# Side-chain requirements of a minibinder against an SMI1/KNR4 family protein

The surface covered by the binder, on an SMI1/KNR4 family protein from Pseudomonadaceae, comprised several strands, a proline- and glycine-containing loop, and a neighbouring helical segment. The starting design was a 64-residue minibinder that met this surface with its first and third helices. All structures and changes in binding came from computation, not experiment.

Target sequence: MENSALIDPEIFGCRPVDQKDFTAIERLVGCPLPANIRSFLEHASGGTPAKAEFRYGKTGDGASLIQYFYAVTGKARDADLLVNVLSVLKDRIPQTTLPLAEDPGGNVVLIYLEGNRQGEVWYWDHDQEGQQSDLDANLHFISKSLQAFLASLSE

Starting binder sequence: SRIAVLRLMAKLAPAYLRETEGMSDAEARELMREEARKAAPGLSEAEVEEFLDIFMDRRARRQR

Structure prediction before any mutation:
């Protein structure tokens, strides 16, 4: 009896959602959240996926894992609150990206909300920030969509 | 491997980032070397050092 779906991974430790967070998030990113992304944030708030590993880079040569999905709980003291993370990262990541998850090293999984990369999921590596003149130097492709990203997660 | 290092980081960091807040960098690094060897005895010396570099970097950013 297979319960798995491409877009519904098993996630544990999820925490209750505060809808007011979405207003703050949209103000910070400067565009509305697509319904599929909003629904995902509600579902995954603060949780850890059972299958957490993912690969990144053009050839899939990088690998990491999700420590947790960012929370939308309205609890301003939480270090994993998406509103807080986005406020810290806003001027350091591309304008219309949204942080989704953090790896154990403090690097970030982002999704593009608008533009030529709309819907794409990318890995942001804080250690490579500002090391080259190319503004994309610390960004590495993961997948074409949120659904593809979630489907790629492995043990 | 890198994944094994990151899994060790995920396992130890929640408790030990808090527990090492008052330690010097040298004390924290030695404690975490001991904890890494206990929790993941199969890691190579290079993998333990990679874990320690990641842990100490994350600890420093948390204390900023």
């Amino acid at each position: 009896m297979e319960n798995s779906a491409l877009i519904d991974p098993e996630i544990f430790g999820c925490r209750p959602v505060d809808q007011k967070d979405f207003t703050a998030i949209e103000r910070l990113v400067g565009c509305p959240l697509p319904a599929n992304i909003r629904s995902f944030l509600e579902h995954a708030s603060g949780g850890t996926p059972a299958k957490a590993e993912f690969r990144y880079g053009k050839t899939g040569d990088g690998a990491s894992l999700i420590q947790y999905f960012y929370a939308v709980t309205g609890k301003a003291r939480d270090a994993d609150l998406l509103v807080n993370v986005l406020s810290v990262l806003k001027d350091r990541i591309p304008q219309t990206t949204l942080p989704l998850a953090e790896d154990p090293g403090g690097n970030v999984v982002l999704i593009y909300l608008e533009g030529n990369r709309q819907g794409e999921v990318w890995y942001w590596d804080h250690d490579q920030e500002g090391q080259q003149s190319d503004l994309d130097a610390n960004l590495h492709f993961i997948s074409k969509s949120l659904q593809a990203f979630l489907a790629s997660l492995s043990e | 491997s890198r994944i094994a290092v990151l899994r060790l980081m995920a396992k130890l960091a929640p408790a030990y980032l808090r527990e090492t807040e008052g330690m010097s960098d040298a004390e924290a690094r030695e404690l975490m070397r001991e904890e890494a060897r206990k929790a993941a005895p199969g890691l190579s010396e290079a993998e333990v050092e990679e874990f320690l570099d990641i842990f100490m970097d994350r600890r420093a950013r948390r204390q900023r």

Each step altered the baseline, meaning the best design so far, and was compared with it. Substituted positions always belong to the binder, and their contact partners to the target.

## 1. L6I/R7V/D57E

In helix 1, Leu6 lay against the target's Ser64, Leu65 and Pro104, while Arg7 rested on Leu65 and formed a salt bridge with Glu53. In helix 3, Asp57 hydrogen-bonded to His126, near the like-charged Asp127. The substitutions brought a large predicted loss, with no reliable placement of the binder. Valine cannot form the salt bridge, and β-branched residues may have weakened helix 1.

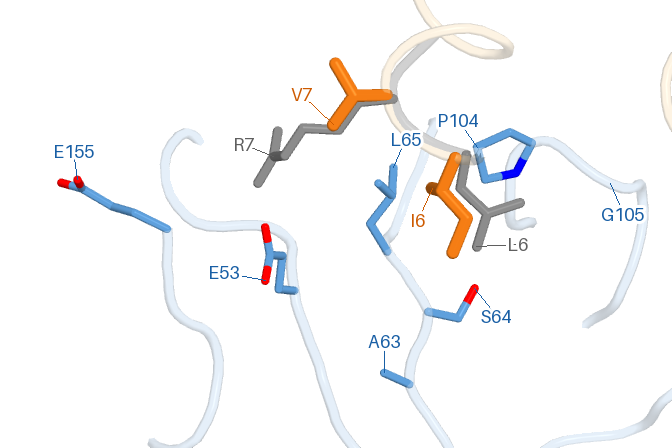
L6I/R7V overlaid on the earlier design's pose near Glu53, Leu65 and Pro104, with old side chains gray, new ones orange and target residues blue. Each close-up shows one of several predicted models, with close polar atoms joined by dashes; the description keeps to bonds found in a majority of the models.

## 2. R2M/L6W/R61Y

Arg2, in helix 1, hydrogen-bonded to the target's Tyr123 and Ala63 backbone, and Leu6 adjoined Leu65. Arg61, in helix 3, hydrogen-bonded to His126 and the Gly105 backbone. The variant was predicted to bind more weakly. Trp6 spread onto Asp103 and Gly105 and bonded to the Ala63 backbone, but Met2 made no lasting contact and Tyr61 only packed. The added bulk apparently could not offset the missing hydrogen bonds.

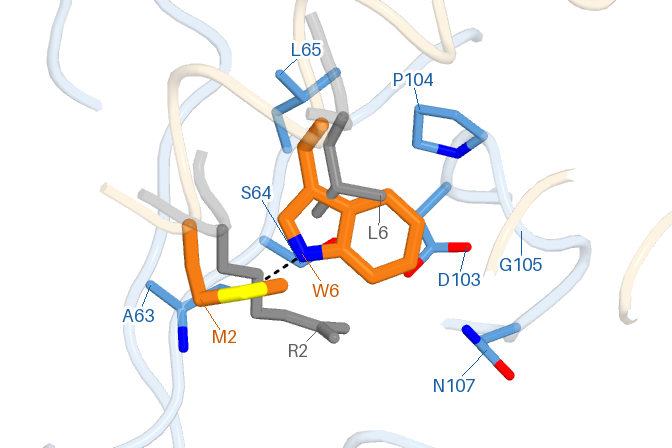
L6W/R2M near target Ala63, Leu65, Asp103 and Pro104.

## 3. I3F/A10K/D57A

In helix 1, Ile3 covered the target's Glu53, Ala63 and Ser64, and Ala10 touched Pro104; Asp57 bonded to His126. This combination was predicted to diminish binding. Phe3 kept the same partners and Lys10 reached Leu65, Ile66 and Gln67. However, both Ala57 and Arg61 lost their His126 bonds, and Leu6 left Pro104, which perhaps outweighed a new salt bridge from Arg61 to Asp127.

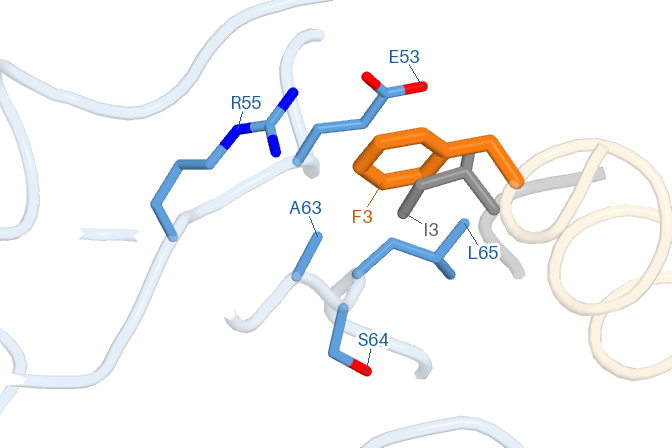
I3F beside target Glu53, Ala63 and Ser64.

## 4. R7E/D57Q/R61Y

Arg7 paired with the target's Glu53, while Asp57 and Arg61 shared His126. The changes were predicted to be strongly deleterious. Glu7 merely grazed Leu65, Gln57 scarcely reached His126, and Tyr61 packed there without bonding. Both helices thus lost polar anchors, and Glu53 probably repelled the new carboxylate.

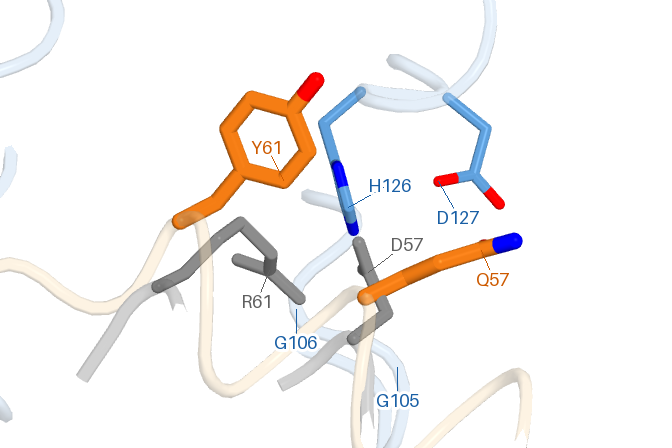
R61Y/D57Q near target Gly105, His126 and Asp127.

## 5. L6F/R7S/R61Q

Leu6 and Arg7 shared the target's Leu65, and Arg61 bridged Gly105 and His126. Replacing them was expected to reduce affinity. Phe6 exchanged Ser64 for Asp103 and Gly105, Ser7 lacked the salt bridge, and Gln61 found no stable partner. Ala10 and Asp57 also lost contacts, suggesting that the binder had shifted.

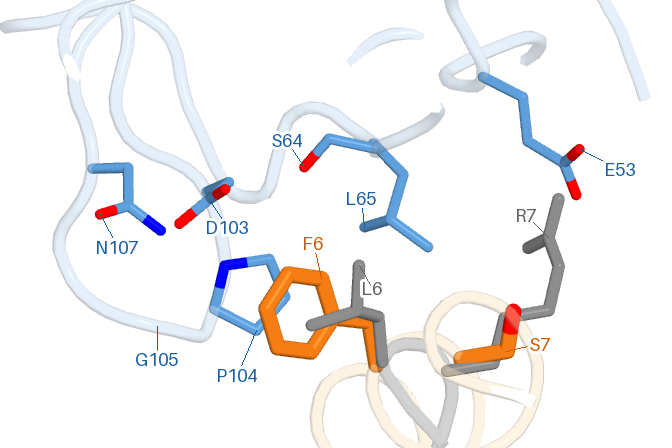
L6F/R7S near target Glu53, Leu65 and Pro104.

## 6. L6I/R7F/R61Q

The same positions, ordinarily touching the target's Pro104, Glu53 and His126 respectively, were varied again. A large predicted loss followed, and the binding pose was uncertain. As in step 1, isoleucine at position 6 accompanied an uncharged residue at 7; altered packing or the absent salt bridge could have been responsible.

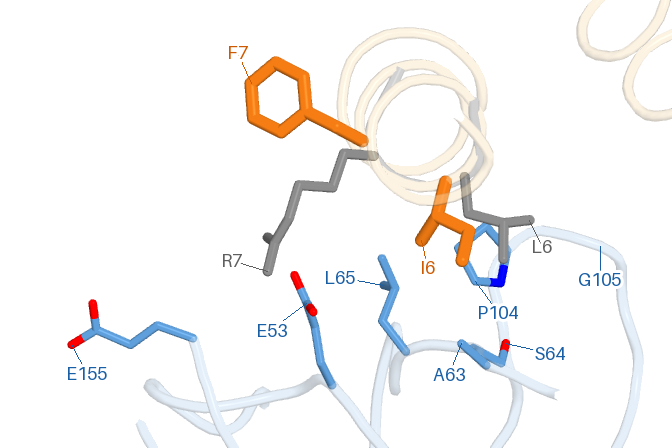
L6I/R7F superimposed on the earlier design's pose near target Glu53, Leu65 and Pro104.

## 7. L43F/I54V/R61Q

Leu43 lay in a loop without steady target contact, Ile54 in helix 3 brushed Gly105, and Arg61 bonded to Gly105 and His126. The variant was predicted to bind more tightly and became the baseline.

Phe43 and Val54 added no contacts, but Gln61 preserved the arginine's hydrogen bonds and packing with a neutral amide. Arg2 gained a bond to the target's Tyr56, while the binder's Arg58 lost one to the Pro104 backbone. No single substitution could be credited, although steps 5 and 6 suggested that Gln61 could not compensate for changes to Leu6 and Arg7.

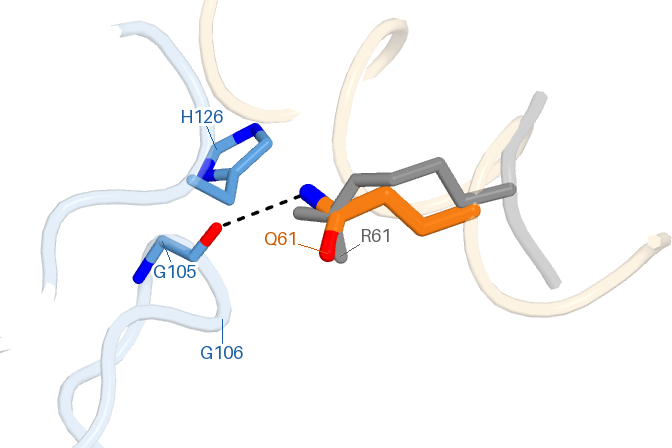
R61Q beside target Gly105, Gly106 and His126.

## 8. A10E/Q61N/R62L

Ala10 touched the target's Pro104, Gln61 spanned Gly105 and His126, and Arg62, in helix 3, skimmed Ala79. These substitutions were expected to reduce affinity sharply. Glu10 traded Pro104 for Leu65, Leu62 made no persistent contact, and Asn61 hardly met His126. Asparagine, one methylene shorter than glutamine, probably lacked the reach to hydrogen-bond.

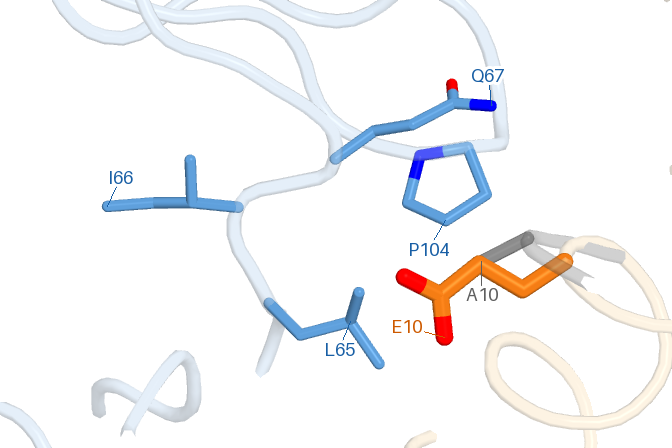
A10E near target Leu65, Gln67 and Pro104.

## 9. E21D/D57E/Q61R

Glu21 occupied a loop outside the interface, whereas Asp57 and Gln61 both bonded to the target's His126. The predicted loss was large. Asp21 stayed unengaged, and Glu57 lost its bond while remaining near Asp127. Arg61 only packed on His126 and approached the target's Arg92, so each new interface residue plausibly met repulsion without a compensating bond.

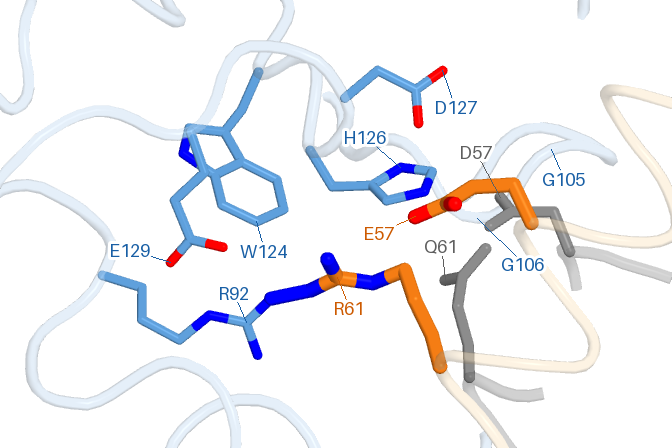
Q61R/D57E near target Arg92, His126 and Asp127.

## 10. R7M/Q61E/R62I

Arg7 paired with the target's Glu53, Gln61 engaged Gly105 and His126, and Arg62 lightly touched Ala79. The set was predicted to diminish binding greatly. Glu61 kept His126 and formed a salt bridge with Arg92, but gave up the Gly105 backbone, whose carbonyl a carboxylate cannot donate to. Met7 made only glancing contacts and Ile62 no steady ones. Losing the Glu53 pairing may have cost more than the new one supplied.

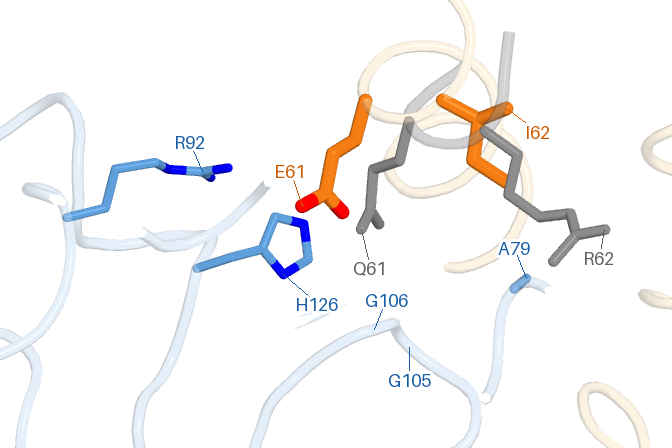
Q61E/R62I near target Ala79, Arg92 and His126.

## 11. R2K/L6K/R62Y

Arg2 bonded to the target's Tyr56, Tyr123 and Ala63, Leu6 lay on Leu65 and Pro104, and Arg62 grazed Ala79. The changes were predicted to be deleterious. Neither Lys2 nor Tyr62 held a contact. Lys6 bonded to Ala63, Ser64 and Tyr123 and paired with Asp103, but abandoned Leu65 and Pro104. Its polar contacts seemingly could not replace both the leucine's packing and the arginine's network.

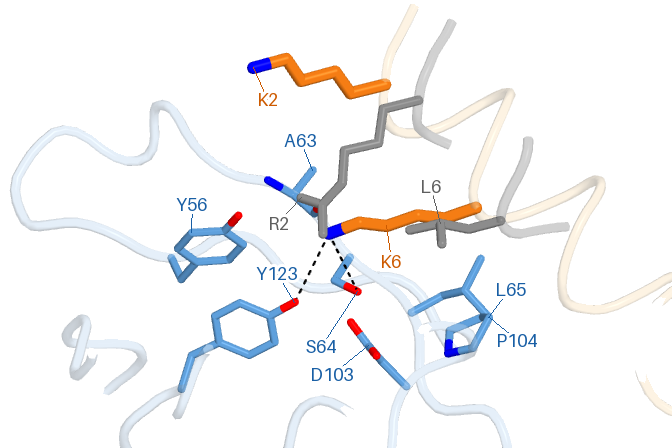
L6K/R2K near target Tyr56, Ala63, Asp103 and Tyr123.

## 12. R2V/L6F/R7M

Along helix 1, Arg2 held the target's tyrosines, Leu6 its Leu65 and Pro104, and Arg7 its Glu53. The variant was predicted to bind far more weakly and had no dependable pose. Removing both arginines probably left this helix without the directional bonds that positioned it.

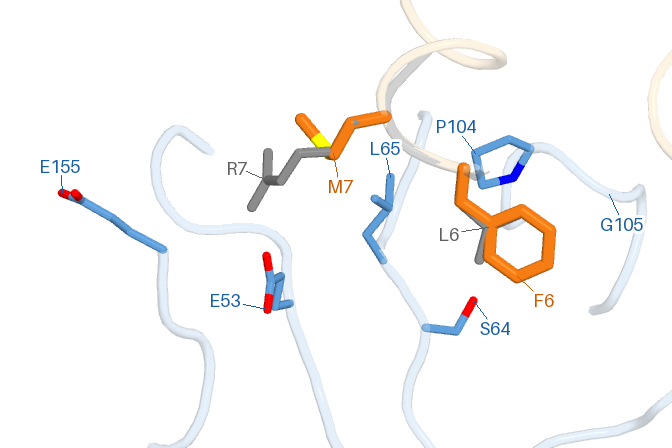
L6F/R7M laid onto the earlier design's pose near target Glu53, Leu65 and Pro104.

## 13. R2Q/I3W/P14A

Arg2 and Ile3 both met the target's Ala63, and Pro14, further along helix 1, brushed Gln67. The outcome was a large predicted loss, with the binder's position unresolved. Glutamine may have been too short for the arginine's partners, or tryptophan too bulky for the strand surface.

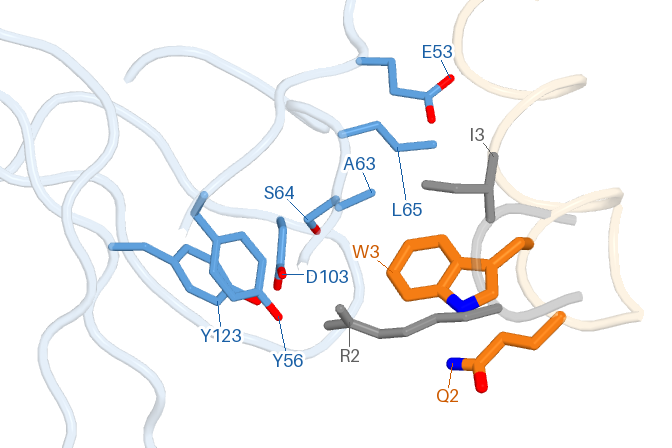
I3W/R2Q near target Glu53, Tyr56, Ala63 and Tyr123.

## 14. A4P/E30A/E47Q

Ala4, Glu30 and Glu47 lay in helices 1, 2 and 3 respectively, none in steady contact with the target. Their replacement was predicted to boost binding, and all were carried into the baseline. The new residues also stayed clear, so contacts did not explain the gain. Proline may have steadied the start of helix 1, or removing negative charge may have suited a site bearing several carboxylates.

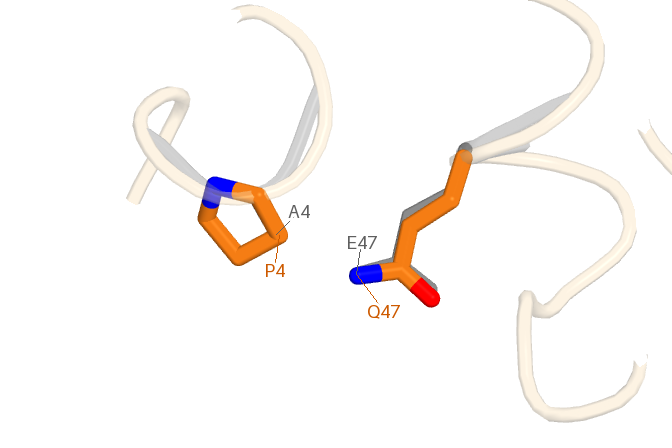
A4P/E47Q, with no target residue close enough to be drawn.

## 15. L6R/V54N/D57N

Leu6 rested on the target's Leu65 and Pro104, Val54 skimmed Gly105, and Asp57 bonded to His126. This combination was predicted to be highly deleterious, and no credible pose emerged. Arginine placed a charge against a nonpolar patch, a plausible cause, although the asparagines could also have disturbed helix 3.

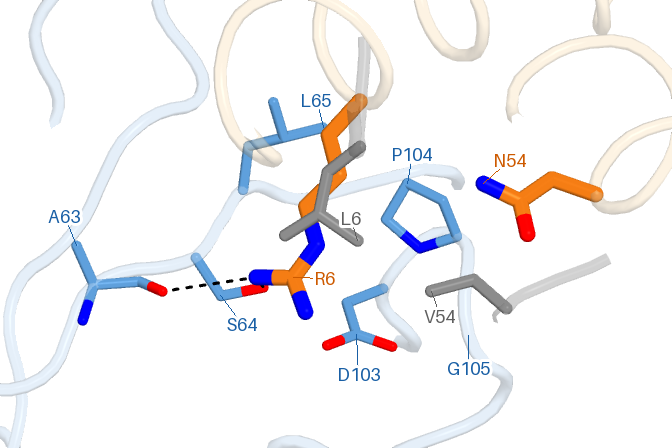
L6R/V54N near target Leu65, Pro104 and Gly105.

## 16. I3K/L6F/R7K

Ile3, Leu6 and Arg7 together covered the target's Glu53 and Ala63 through Leu65. The substitutions were expected to reduce affinity substantially. Both lysines formed salt bridges with Glu53, but Lys3 left Ala63 and Ser64, Phe6 left Ser64, and Lys7 left Leu65. Ala10 also lost Pro104. Charge pairing alone appeared insufficient without close packing along the strand.

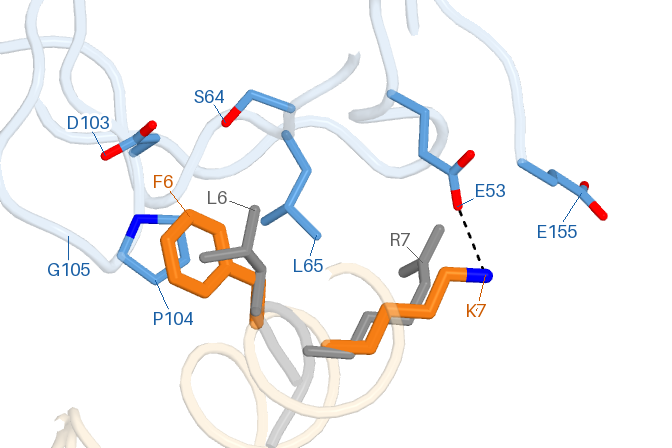
L6F/R7K near target Glu53, Ser64, Leu65 and Pro104.

## 17. P4A/A13G/Q61R

Pro4 and Ala13, in helix 1, had no lasting target contacts, while Gln61 bonded to Gly105 and His126. A predicted loss resulted. Ala4 and Gly13 remained unengaged, and Arg61 packed on His126 without the hydrogen bonds, as in step 9. This supported glutamine in the current background, though removing proline or adding flexible glycine might also have mattered.

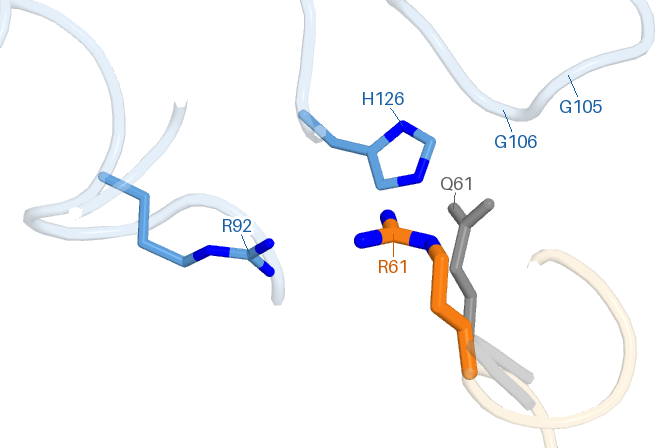
Q61R near target Arg92, Gly105 and His126.

## 18. R2A/D57E/R58H

Arg2 bonded to the target's tyrosines and Asp57 to His126. Arg58, in helix 3, lay across Gly105 and Gly106 and formed a salt bridge with Glu102. The variant was predicted to bind much more weakly and could not be placed with confidence. Alanine has no side-chain donor, and histidine is shorter than arginine and mostly uncharged, so both helices probably lost an anchor.

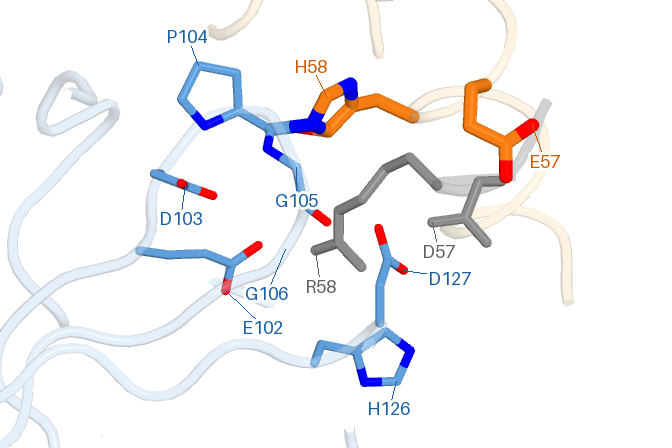
R58H/D57E near target Glu102, Gly105, His126 and Asp127.

## 19. R2H/A10K/D57S

Arg2 engaged the target's Tyr56, Tyr123 and Ala63, Ala10 touched Pro104, and Asp57 bonded to His126. These changes were predicted to diminish binding. Lys10 again reached Leu65, Ile66 and Gln67, and Ile3 gained Leu65, but His2 held no contact and Ser57 only brushed His126. As in step 3, lost hydrogen bonds may have masked any benefit from the lysine.

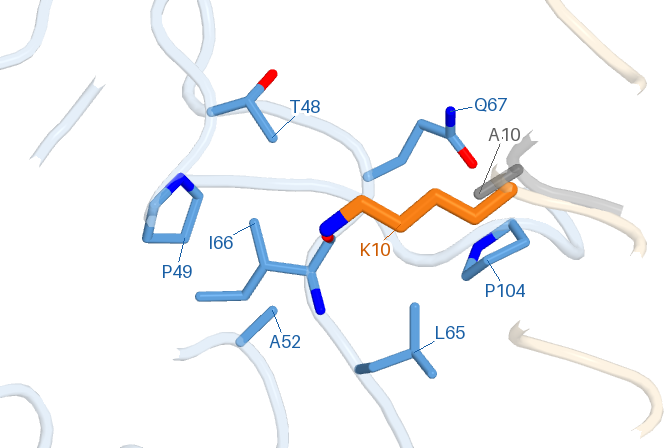
A10K near target Leu65, Ile66, Gln67 and Pro104.

## The resulting design and the target's preferences

The best design was that of step 14. It carried A4P/E30A/L43F/E47Q/I54V/R61Q and showed a large predicted gain over the start, with a confidently modelled interface.

Final binder sequence: SRIPVLRLMAKLAPAYLRETEGMSDAEARALMREEARKAAPGFSEAQVEEFLDVFMDRRAQRQR

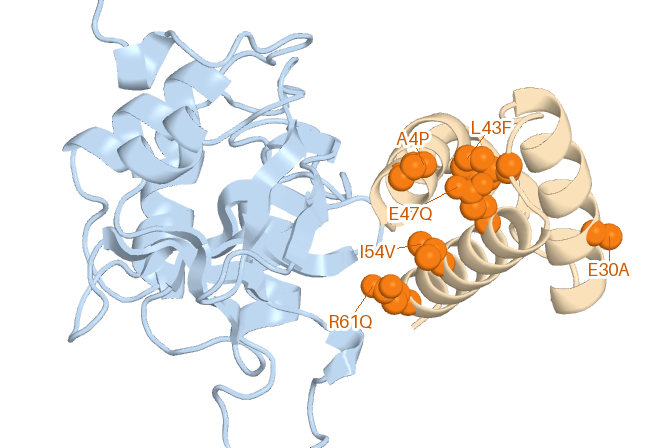
The whole final complex, with the target pale blue, the binder pale orange and the side chains that differ from the start as orange spheres.

Because substitutions always came in groups, preferences at individual positions remained inferences. In helix 1, the predictions favored Arg2 for hydrogen bonds to the target's Tyr56, Tyr123 and Ala63 backbone, and Arg7 for pairing with Glu53 while packing on Leu65. Between them, medium-sized aliphatic residues, Ile3 and Leu6, suited the strand surface, with Leu6, Met9 and Ala10 covering the target's Pro104.

In helix 3, they favored a short hydrogen-bonding side chain, Asp57, at the target's His126; a long cation, Arg58, at Glu102; and a neutral amide, Gln61, able to reach both His126 and the Gly105 backbone.

The predictions argued against replacing the anchoring arginines, putting aromatic or charged residues at positions 3 and 6, or altering the reach of positions 57 and 61. New contacts did not rescue variants that gave up existing ones, and both predicted gains came from keeping the interface largely intact while changing residues at or beyond its edge.